The target, a DUF4258 domain-containing protein from Pseudomonadota: MDRGFRKVRRDLINALQSGNYLHAARGSIEVKNLLATGEVSAGQLIEVIGACKGTDHHCSAHHSVPDLAVHVLKKAGWYIKFYFIEPETWFISVHR

The starting nanobody: EVQLVESGGGLVQPGGSLRLSCAASGFSVFYYGVSWVRQAPGKGLEWIGRILASGGTDYNPSLKSLVTISRDNSKNTLYLQMNSLRAEDTATYYCARGNVYLTRGGGFGLTMDYWGQGTTVTVSS

A model of the two together, with the target as the first chain:
Amino acid sequence: MDRGFRKVRRDLINALQSGNYLHAARGSIEVKNLLATGEVSAGQLIEVIGACKGTDHHCSAHHSVPDLAVHVLKKAGWYIKFYFIEPETWFISVHR
Amino acid sequence: EVQLVESGGGLVQPGGSLRLSCAASGFSVFYYGVSWVRQAPGKGLEWIGRILASGGTDYNPSLKSLVTISRDNSKNTLYLQMNSLRAEDTATYYCARGNVYLTRGGGFGLTMDYWGQGTTVTVSS
Repeated sequence: MDRGFRKVRRDLINALQSGNYLHAARGSIEVKNLLATGEVSAGQLIEVIGACKGTDHHCSAHHSVPDLAVHVLKKAGWYIKFYFIEPETWFISVHR
Repeated sequence: EVQLVESGGGLVQPGGSLRLSCAASGFSVFYYGVSWVRQAPGKGLEWIGRILASGGTDYNPSLKSLVTISRDNSKNTLYLQMNSLRAEDTATYYCARGNVYLTRGGGFGLTMDYWGQGTTVTVSS
């Protein structure tokens, strides 16, 4: 688990540093995504993610397409939910 | 270059066990689901099961008691363990990468986009 988490953390930070990420927008339902609104910067989020350990990470199958892995990081009150569909990183939720 | 290479096939006696390997390159097995599929001589494809990117496994109910799928992320390799082999398990065994994509309607699709060349298992006395 820790070896897999280190790759997830690295890839997520790389996406934030390079700006290579998108936001999952699903219909009219508002999603709490402070990165998308600009209320939190990529740099601030990188600091939170960098402090995460494997115990802060949960990975599960997407409920409607199980082949898609959905990742959650919980750290210092933050909730960060995302998935990877190469070559992009997709944020679902980013909030406190 | 995305590649999958199966190995570990061969001749095995009935009742025996065999572990097949699927070595992946050009992508990380941590991010993609991979299925095992077999084709007996003269027959169609039969789905055996898969390991999901999240690490969970999913099996053909008729084979579930006989097979186990696992992965080793450090070797970028998947495994198919088969037990209590019978003549009807004689087949070419393939691994195939599952690729999730976004549809125009905002949903998700799934395809098996890359396949290995297969490894042949023969169960015979």

The nanobody's CDR1 lies along a target helix, with Ser28 on the target's Lys7, Phe30 on its Gly4 and Val8, and Tyr31 hydrogen-bonded to its Asp11. From CDR2, Arg50 forms a salt bridge with Asp67 in a target loop. From CDR3, Leu102 rests on the target's Ile85 and Trp90, and Phe108 covers a largely hydrophobic patch beside them. Numbering runs sequentially along each chain and follows no antibody scheme. All structures and binding effects here are computed predictions, not measurements. Each variant is built on the working design, the best ranked so far, and compared with it.

Y32H+G107R+F108L seems to hurt predicted binding. Beforehand, the binder's Tyr32 hydrogen-bonds to target Glu86, Gly107 has no stable partner, and Phe108 lies against the target's His62, Val65, Leu68, Tyr83 and Ile85. The variant cannot be placed reliably on the target, and no single substitution can be blamed.

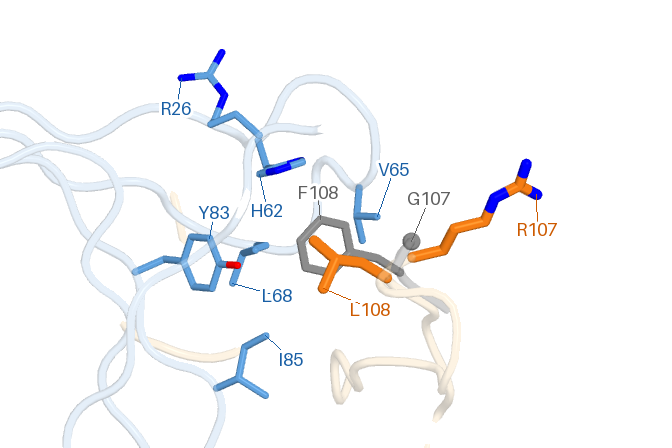
F108L and G107R near target Arg26, His62, Val65, Leu68, Tyr83 and Ile85, with old side chains gray, new ones orange and target residues blue. Each close-up shows one of several predicted models, with close polar atoms joined by dashes; some don't hold up in repeat predictions, and the text doesn't count them.

For binding to the target, L110V is predicted to be beneficial. This CDR3 side chain touches target Asp67 as either leucine or valine, while the binder's Val100 loses contact with target Val65. The smaller side chain may sit more comfortably against the loop, but the contacts do not explain the gain. Val110 enters the working design.

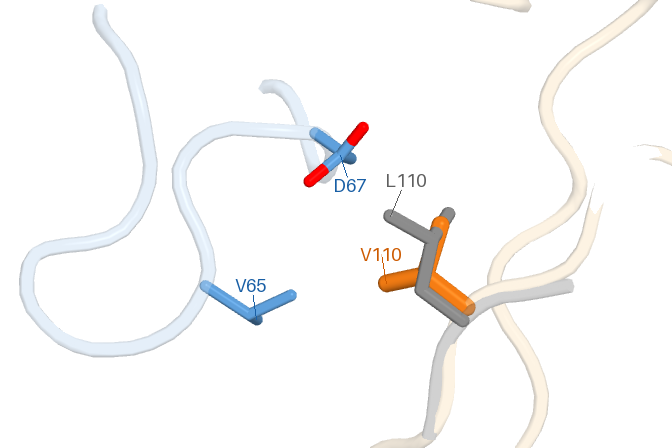
L110V beside target Val65 and Asp67.

Y32H alone probably improves binding, according to the prediction, and is carried forward. Histidine keeps the CDR1 hydrogen bond to target Glu86 while giving up tyrosine's packing against it, so a compact polar partner may suit that carboxylate better. This also suggests that the earlier combination suffered from its CDR3 changes.

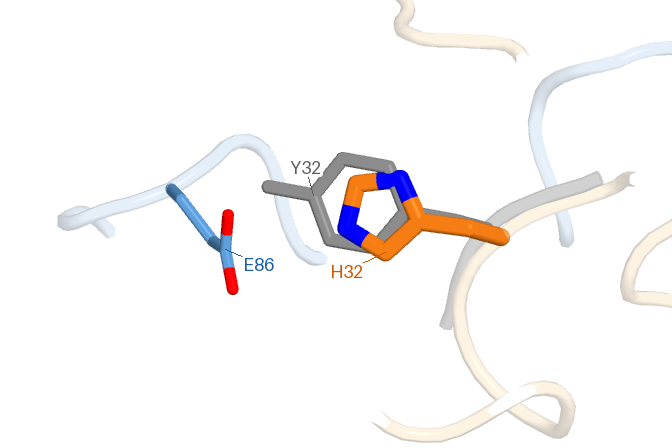
Y32H beside target Glu86.

S28W+F30I makes predicted binding stronger. In CDR1, Trp28 meets target Lys7 as serine did, and Ile30 touches the target's Gly4 and Lys7 where phenylalanine touched Gly4 and Val8. The binder's Ser54 also trades target Ala61 for Ala69. More nonpolar surface along the lysine's aliphatic stem could help, though the two effects cannot be separated. Both substitutions are kept.

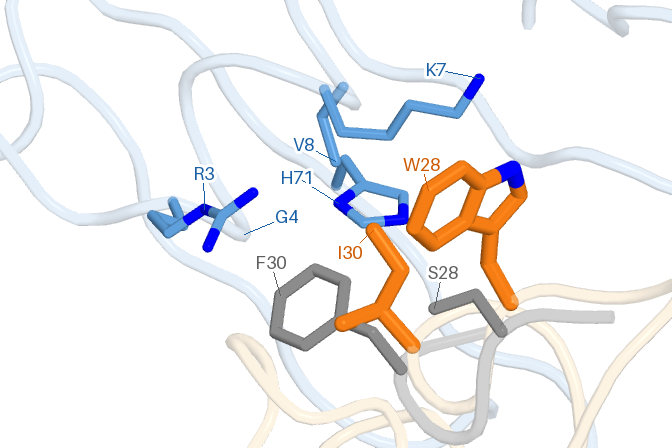
F30I and S28W with target Arg3, Gly4, Lys7, Val8 and His71.

Y31R+S54D+F108L seems to hurt modelled binding badly. In the working design, Tyr31 sits among the target's Lys7, Val8, Asp11 and Phe84, Ser54 touches its Ser60 and Ala69, and Phe108 covers the hydrophobic patch. No trustworthy pose emerges for the variant. Losing both aromatic rings is a plausible cause, but the new charges may contribute.

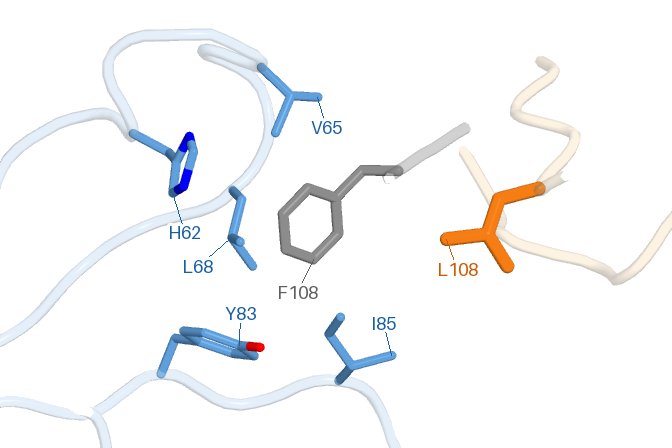
F108L, laid onto the earlier design's pose, with target His62, Val65, Leu68, Tyr83 and Ile85.

For predicted binding, Y31W is very harmful. The complex no longer has a well-defined arrangement, so there are no new contacts to read. Aromatic character alone appears insufficient here: the indole is bulkier than tyrosine and lacks the hydroxyl that can reach target Asp11.

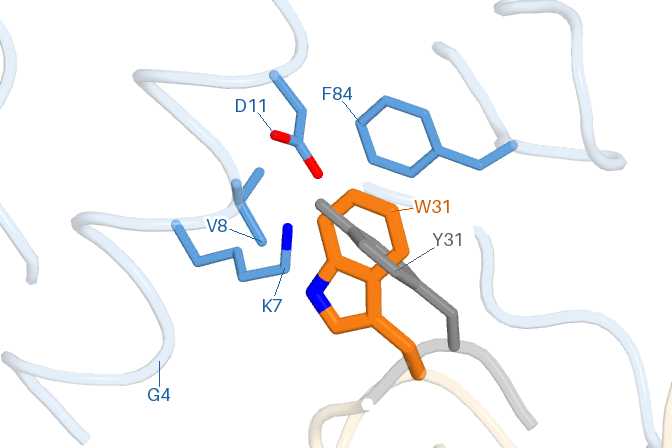
Y31W among target Gly4, Lys7, Val8, Asp11 and Phe84.

S54H+V100E is expected to impair binding severely. The binder's small Ser54 lies against target Ser60 and Ala69, and its Val100, in CDR3, against target Asp67 and Leu68. Glutamate could be repelled by that aspartate and histidine could crowd the strands, but the variant's placement is too uncertain to tell.

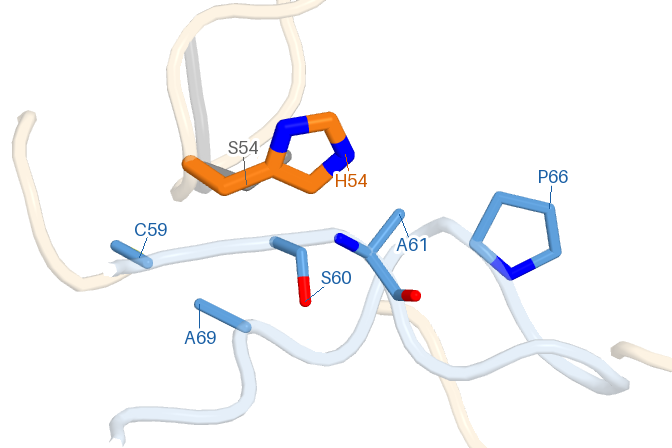
S54H, laid onto the earlier design's pose, with target Cys59, Ser60, Ala61, Pro66 and Ala69.

W28Y+Y31I+V110I makes computed binding much weaker. It alters the binder's contact with target Lys7 at position 28 and with Asp67 at 110, and removes the tyrosine that bonds to target Asp11. No dependable pose results. Given the tryptophan variant, I suspect the loss of Tyr31, although it is not isolated here.

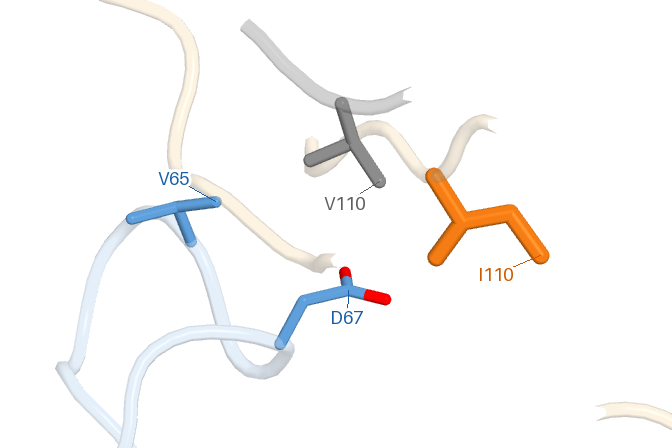
V110I, laid onto the earlier design's pose, with target Val65 and Asp67.

W28S+G98I+G105S seems to help predicted binding. In CDR3, Ile98 reaches target Asp67 where glycine made no lasting contact, while position 105 still has no steady partner. Ser28 touches target Lys7 as tryptophan did, so a large ring appears dispensable there. The added packing at 98 is an attractive explanation, though replacing glycines might also stiffen the loop. All three substitutions join the working design.

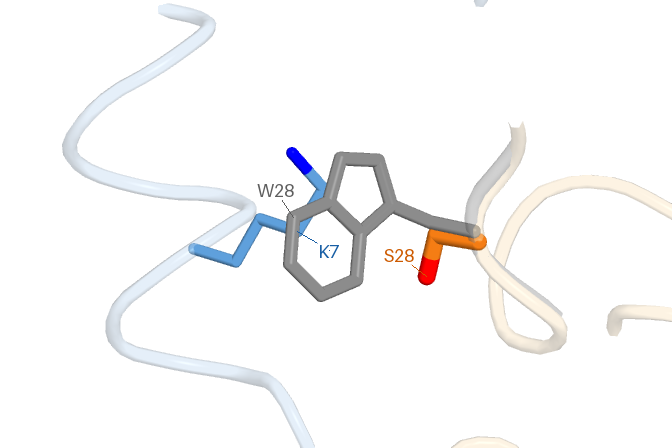
W28S beside target Lys7.

For binding to the target, S28T+A53P is computed to be very harmful. Thr28 keeps the contact with target Lys7. In CDR2, Pro53 presses against the target's Asp67 and Ala69, which alanine only grazed, and the binder's His32 loses its hydrogen bond to target Glu86. Proline may disturb how the loops sit, though threonine cannot be cleared. Closer contact need not mean a better fit.

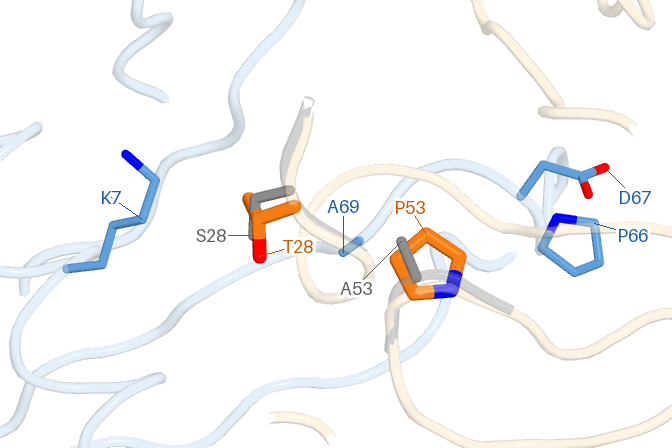
A53P and S28T with target Lys7, Pro66, Asp67 and Ala69.

F108L+G109Q+M112L probably impairs binding, and the predicted loss is large. The working design's Phe108 spans the target's Val65, Leu68, Tyr83 and Ile85, whereas leucine reaches only Val65. Binder positions 109 and 112 have no persistent target contact before or after. Uncovering the hydrophobic patch is the likeliest cause, although the other substitutions could reshape CDR3.

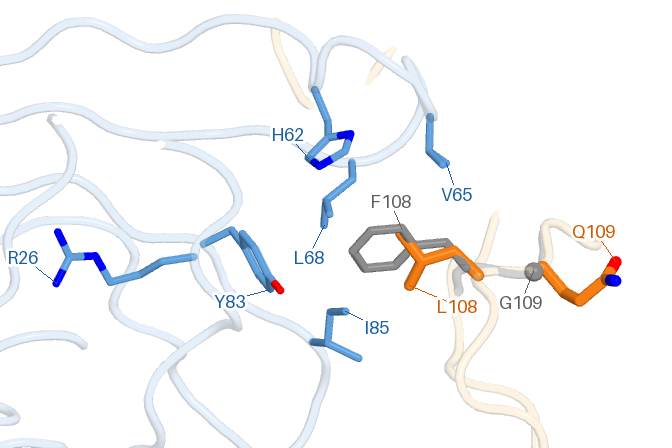
F108L and G109Q with target Arg26, His62, Val65, Leu68, Tyr83 and Ile85.

Y31V makes modelled binding far weaker. Valine retains target Phe84 but loses the helix residues Lys7, Val8 and Asp11, hydrogen bond included. The nanobody shifts, its Ile30 leaving target Lys7 and its Phe108 leaving target Tyr83. This suggests that the tyrosine helps position the whole interface.

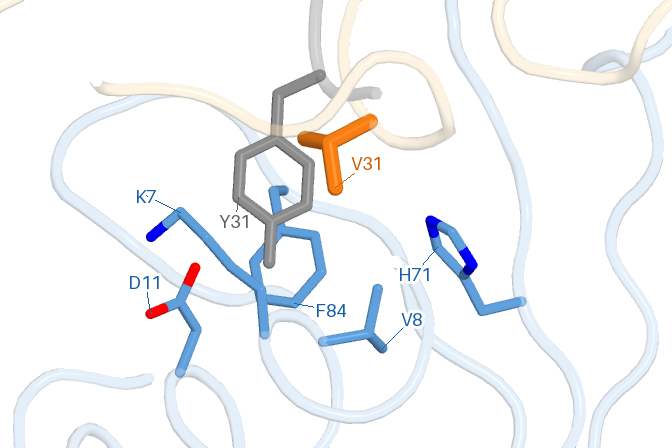
Y31V among target Lys7, Val8, Asp11, His71 and Phe84.

Y31F seems to hurt predicted binding greatly. Phenylalanine preserves the packing against the target's Lys7, Val8, Asp11 and Phe84, but the hydrogen bond to Asp11 disappears. Since only the hydroxyl is removed, this is the cleanest evidence that the bond matters. A ring that covers a carboxylate without offering it a partner is likely to be costly.

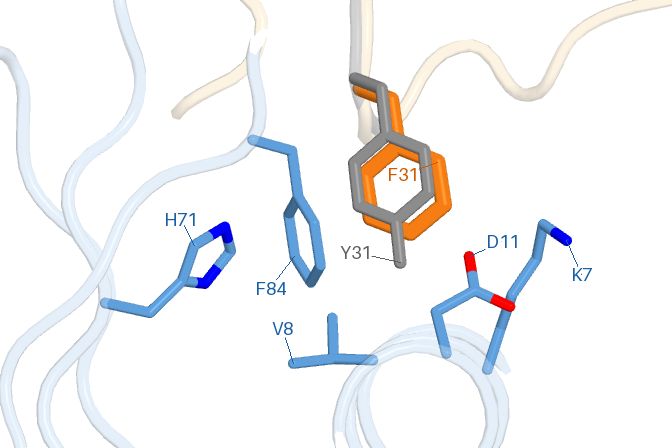
Y31F among target Lys7, Val8, Asp11, His71 and Phe84.

For computed binding, L52K is essentially inconsequential. Lysine lies against the target's Pro66 and Asp67 as leucine does, perhaps through its methylenes, and no new salt bridge appears. The binder's Arg50 and Ser54 gain packing on target Asp67 and Ala61 respectively, while its Tyr31 loses target Val8. The working design keeps Leu52 in CDR2.

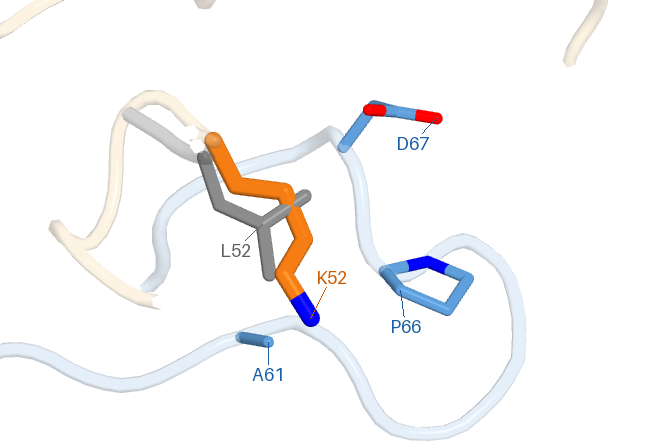
L52K beside target Ala61, Pro66 and Asp67.

L52I+I98K+V100Y is expected to impair binding severely. The original side chains all gather around target Asp67, with Leu52 also on the target's Pro66 and Val100 on its Leu68. The variant has no convincing placement. A long lysine and a bulky tyrosine may overfill this region, whatever the attraction between lysine and aspartate.

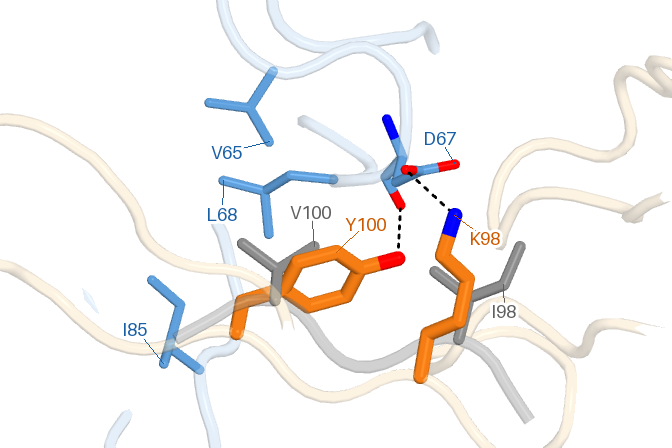
V100Y and I98K with target Val65, Asp67, Leu68 and Ile85.

S54P makes predicted binding weaker. Proline keeps serine's contacts with target Ser60 and Ala69 and adds Ala61, but the binder's Val110 comes away from target Asp67. Its constrained backbone may alter the CDR2 turn enough to cost contact elsewhere.

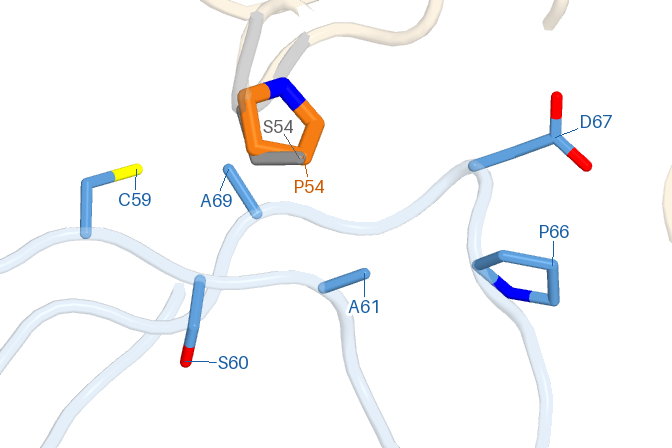
S54P with target Cys59, Ser60, Ala61, Pro66, Asp67 and Ala69.

S54D+I98Y+F108R seems to hurt modelled binding badly. It places a charge where the binder's Ser54 meets the target strands, a ring where Ile98 meets target Asp67, and another charge where Phe108 covers the hydrophobic patch. Burying arginine there should be expensive, but with no reliable pose the blame cannot be divided.

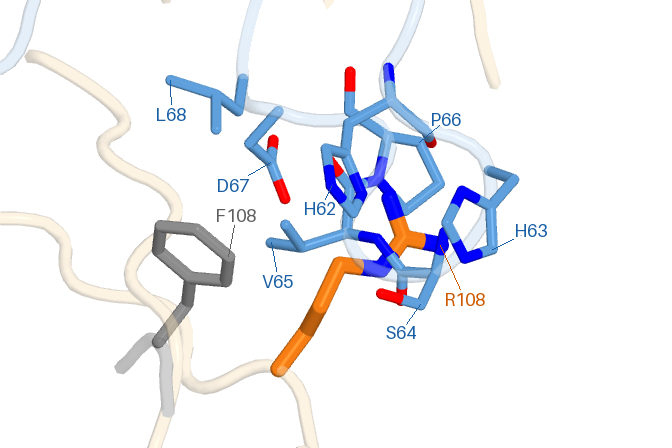
F108R, laid onto the earlier design's pose, with the target stretch from His62 to Leu68.

For binding to the target, L52V+I98Y+V110Y is predicted to be very harmful. Val52 still touches the target's Pro66 and Asp67, and Tyr98 still touches that aspartate, but Tyr110 only brushes it. The binder's Ser54 gains a hydrogen bond to the backbone of target Ala61, and its Phe108 picks up target His62. These contacts hardly explain so large a loss, though the tyrosines may strain CDR3.

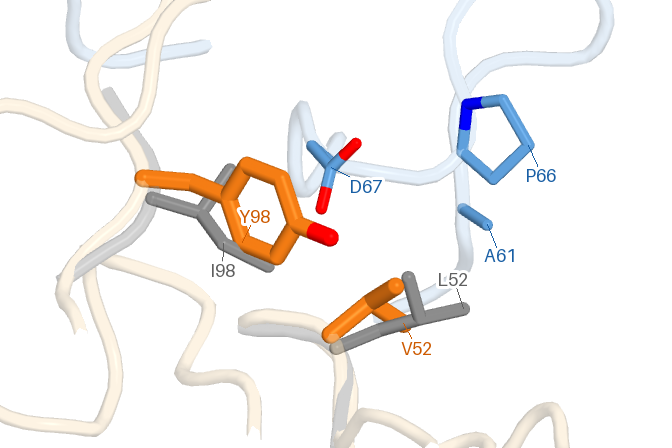
L52V and I98Y with target Ala61, Pro66 and Asp67.

The best design overall is the one reached with W28S+G98I+G105S, which differs from the start by F30I+Y32H+G98I+G105S+L110V. Its interface is confidently modelled, and its predicted binding is far better than the start's.

Its sequence: EVQLVESGGGLVQPGGSLRLSCAASGFSVIYHGVSWVRQAPGKGLEWIGRILASGGTDYNPSLKSLVTISRDNSKNTLYLQMNSLRAEDTATYYCARINVYLTRSGGFGVTMDYWGQGTTVTVSS

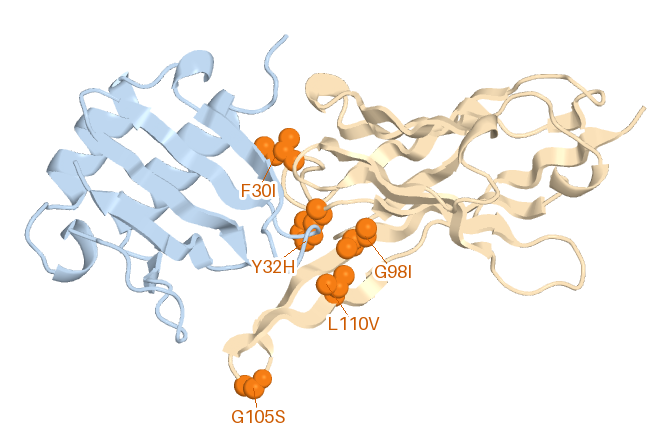
The whole final complex, with the target pale blue, the binder pale orange and the side chains that differ from the start as orange spheres.

The predictions favor a binder anchored by aromatic residues at 31 and 108. Tyr31 is the best supported: its ring lies against the target's helix and Phe84 while its hydroxyl bonds to target Asp11, and phenylalanine, valine and tryptophan each fare far worse. Phe108 covers the target's Val65, Leu68, Tyr83 and Ile85, and every variant replacing it loses ground, though always alongside other substitutions. In CDR1, histidine at 32 is preferred to tyrosine as the partner for target Glu86, and Ser28 and Ile30 are acceptable against target Lys7.

Around the target's Asp67 loop, the favored side chains are modest and aliphatic: Leu52, Ile98, Val100 and Val110, with lysine tolerated at 52. The binder's Arg50 salt bridge and its Leu102 contact with target Ile85 and Trp90 appear in both the starting and final designs, but neither is tested. The predictions argue against replacing either aromatic anchor or putting proline at 54. Less certainly, because the evidence comes from combinations, they also disfavor proline at 53, tyrosines crowded around target Asp67, and acidic residues at 54 or 100.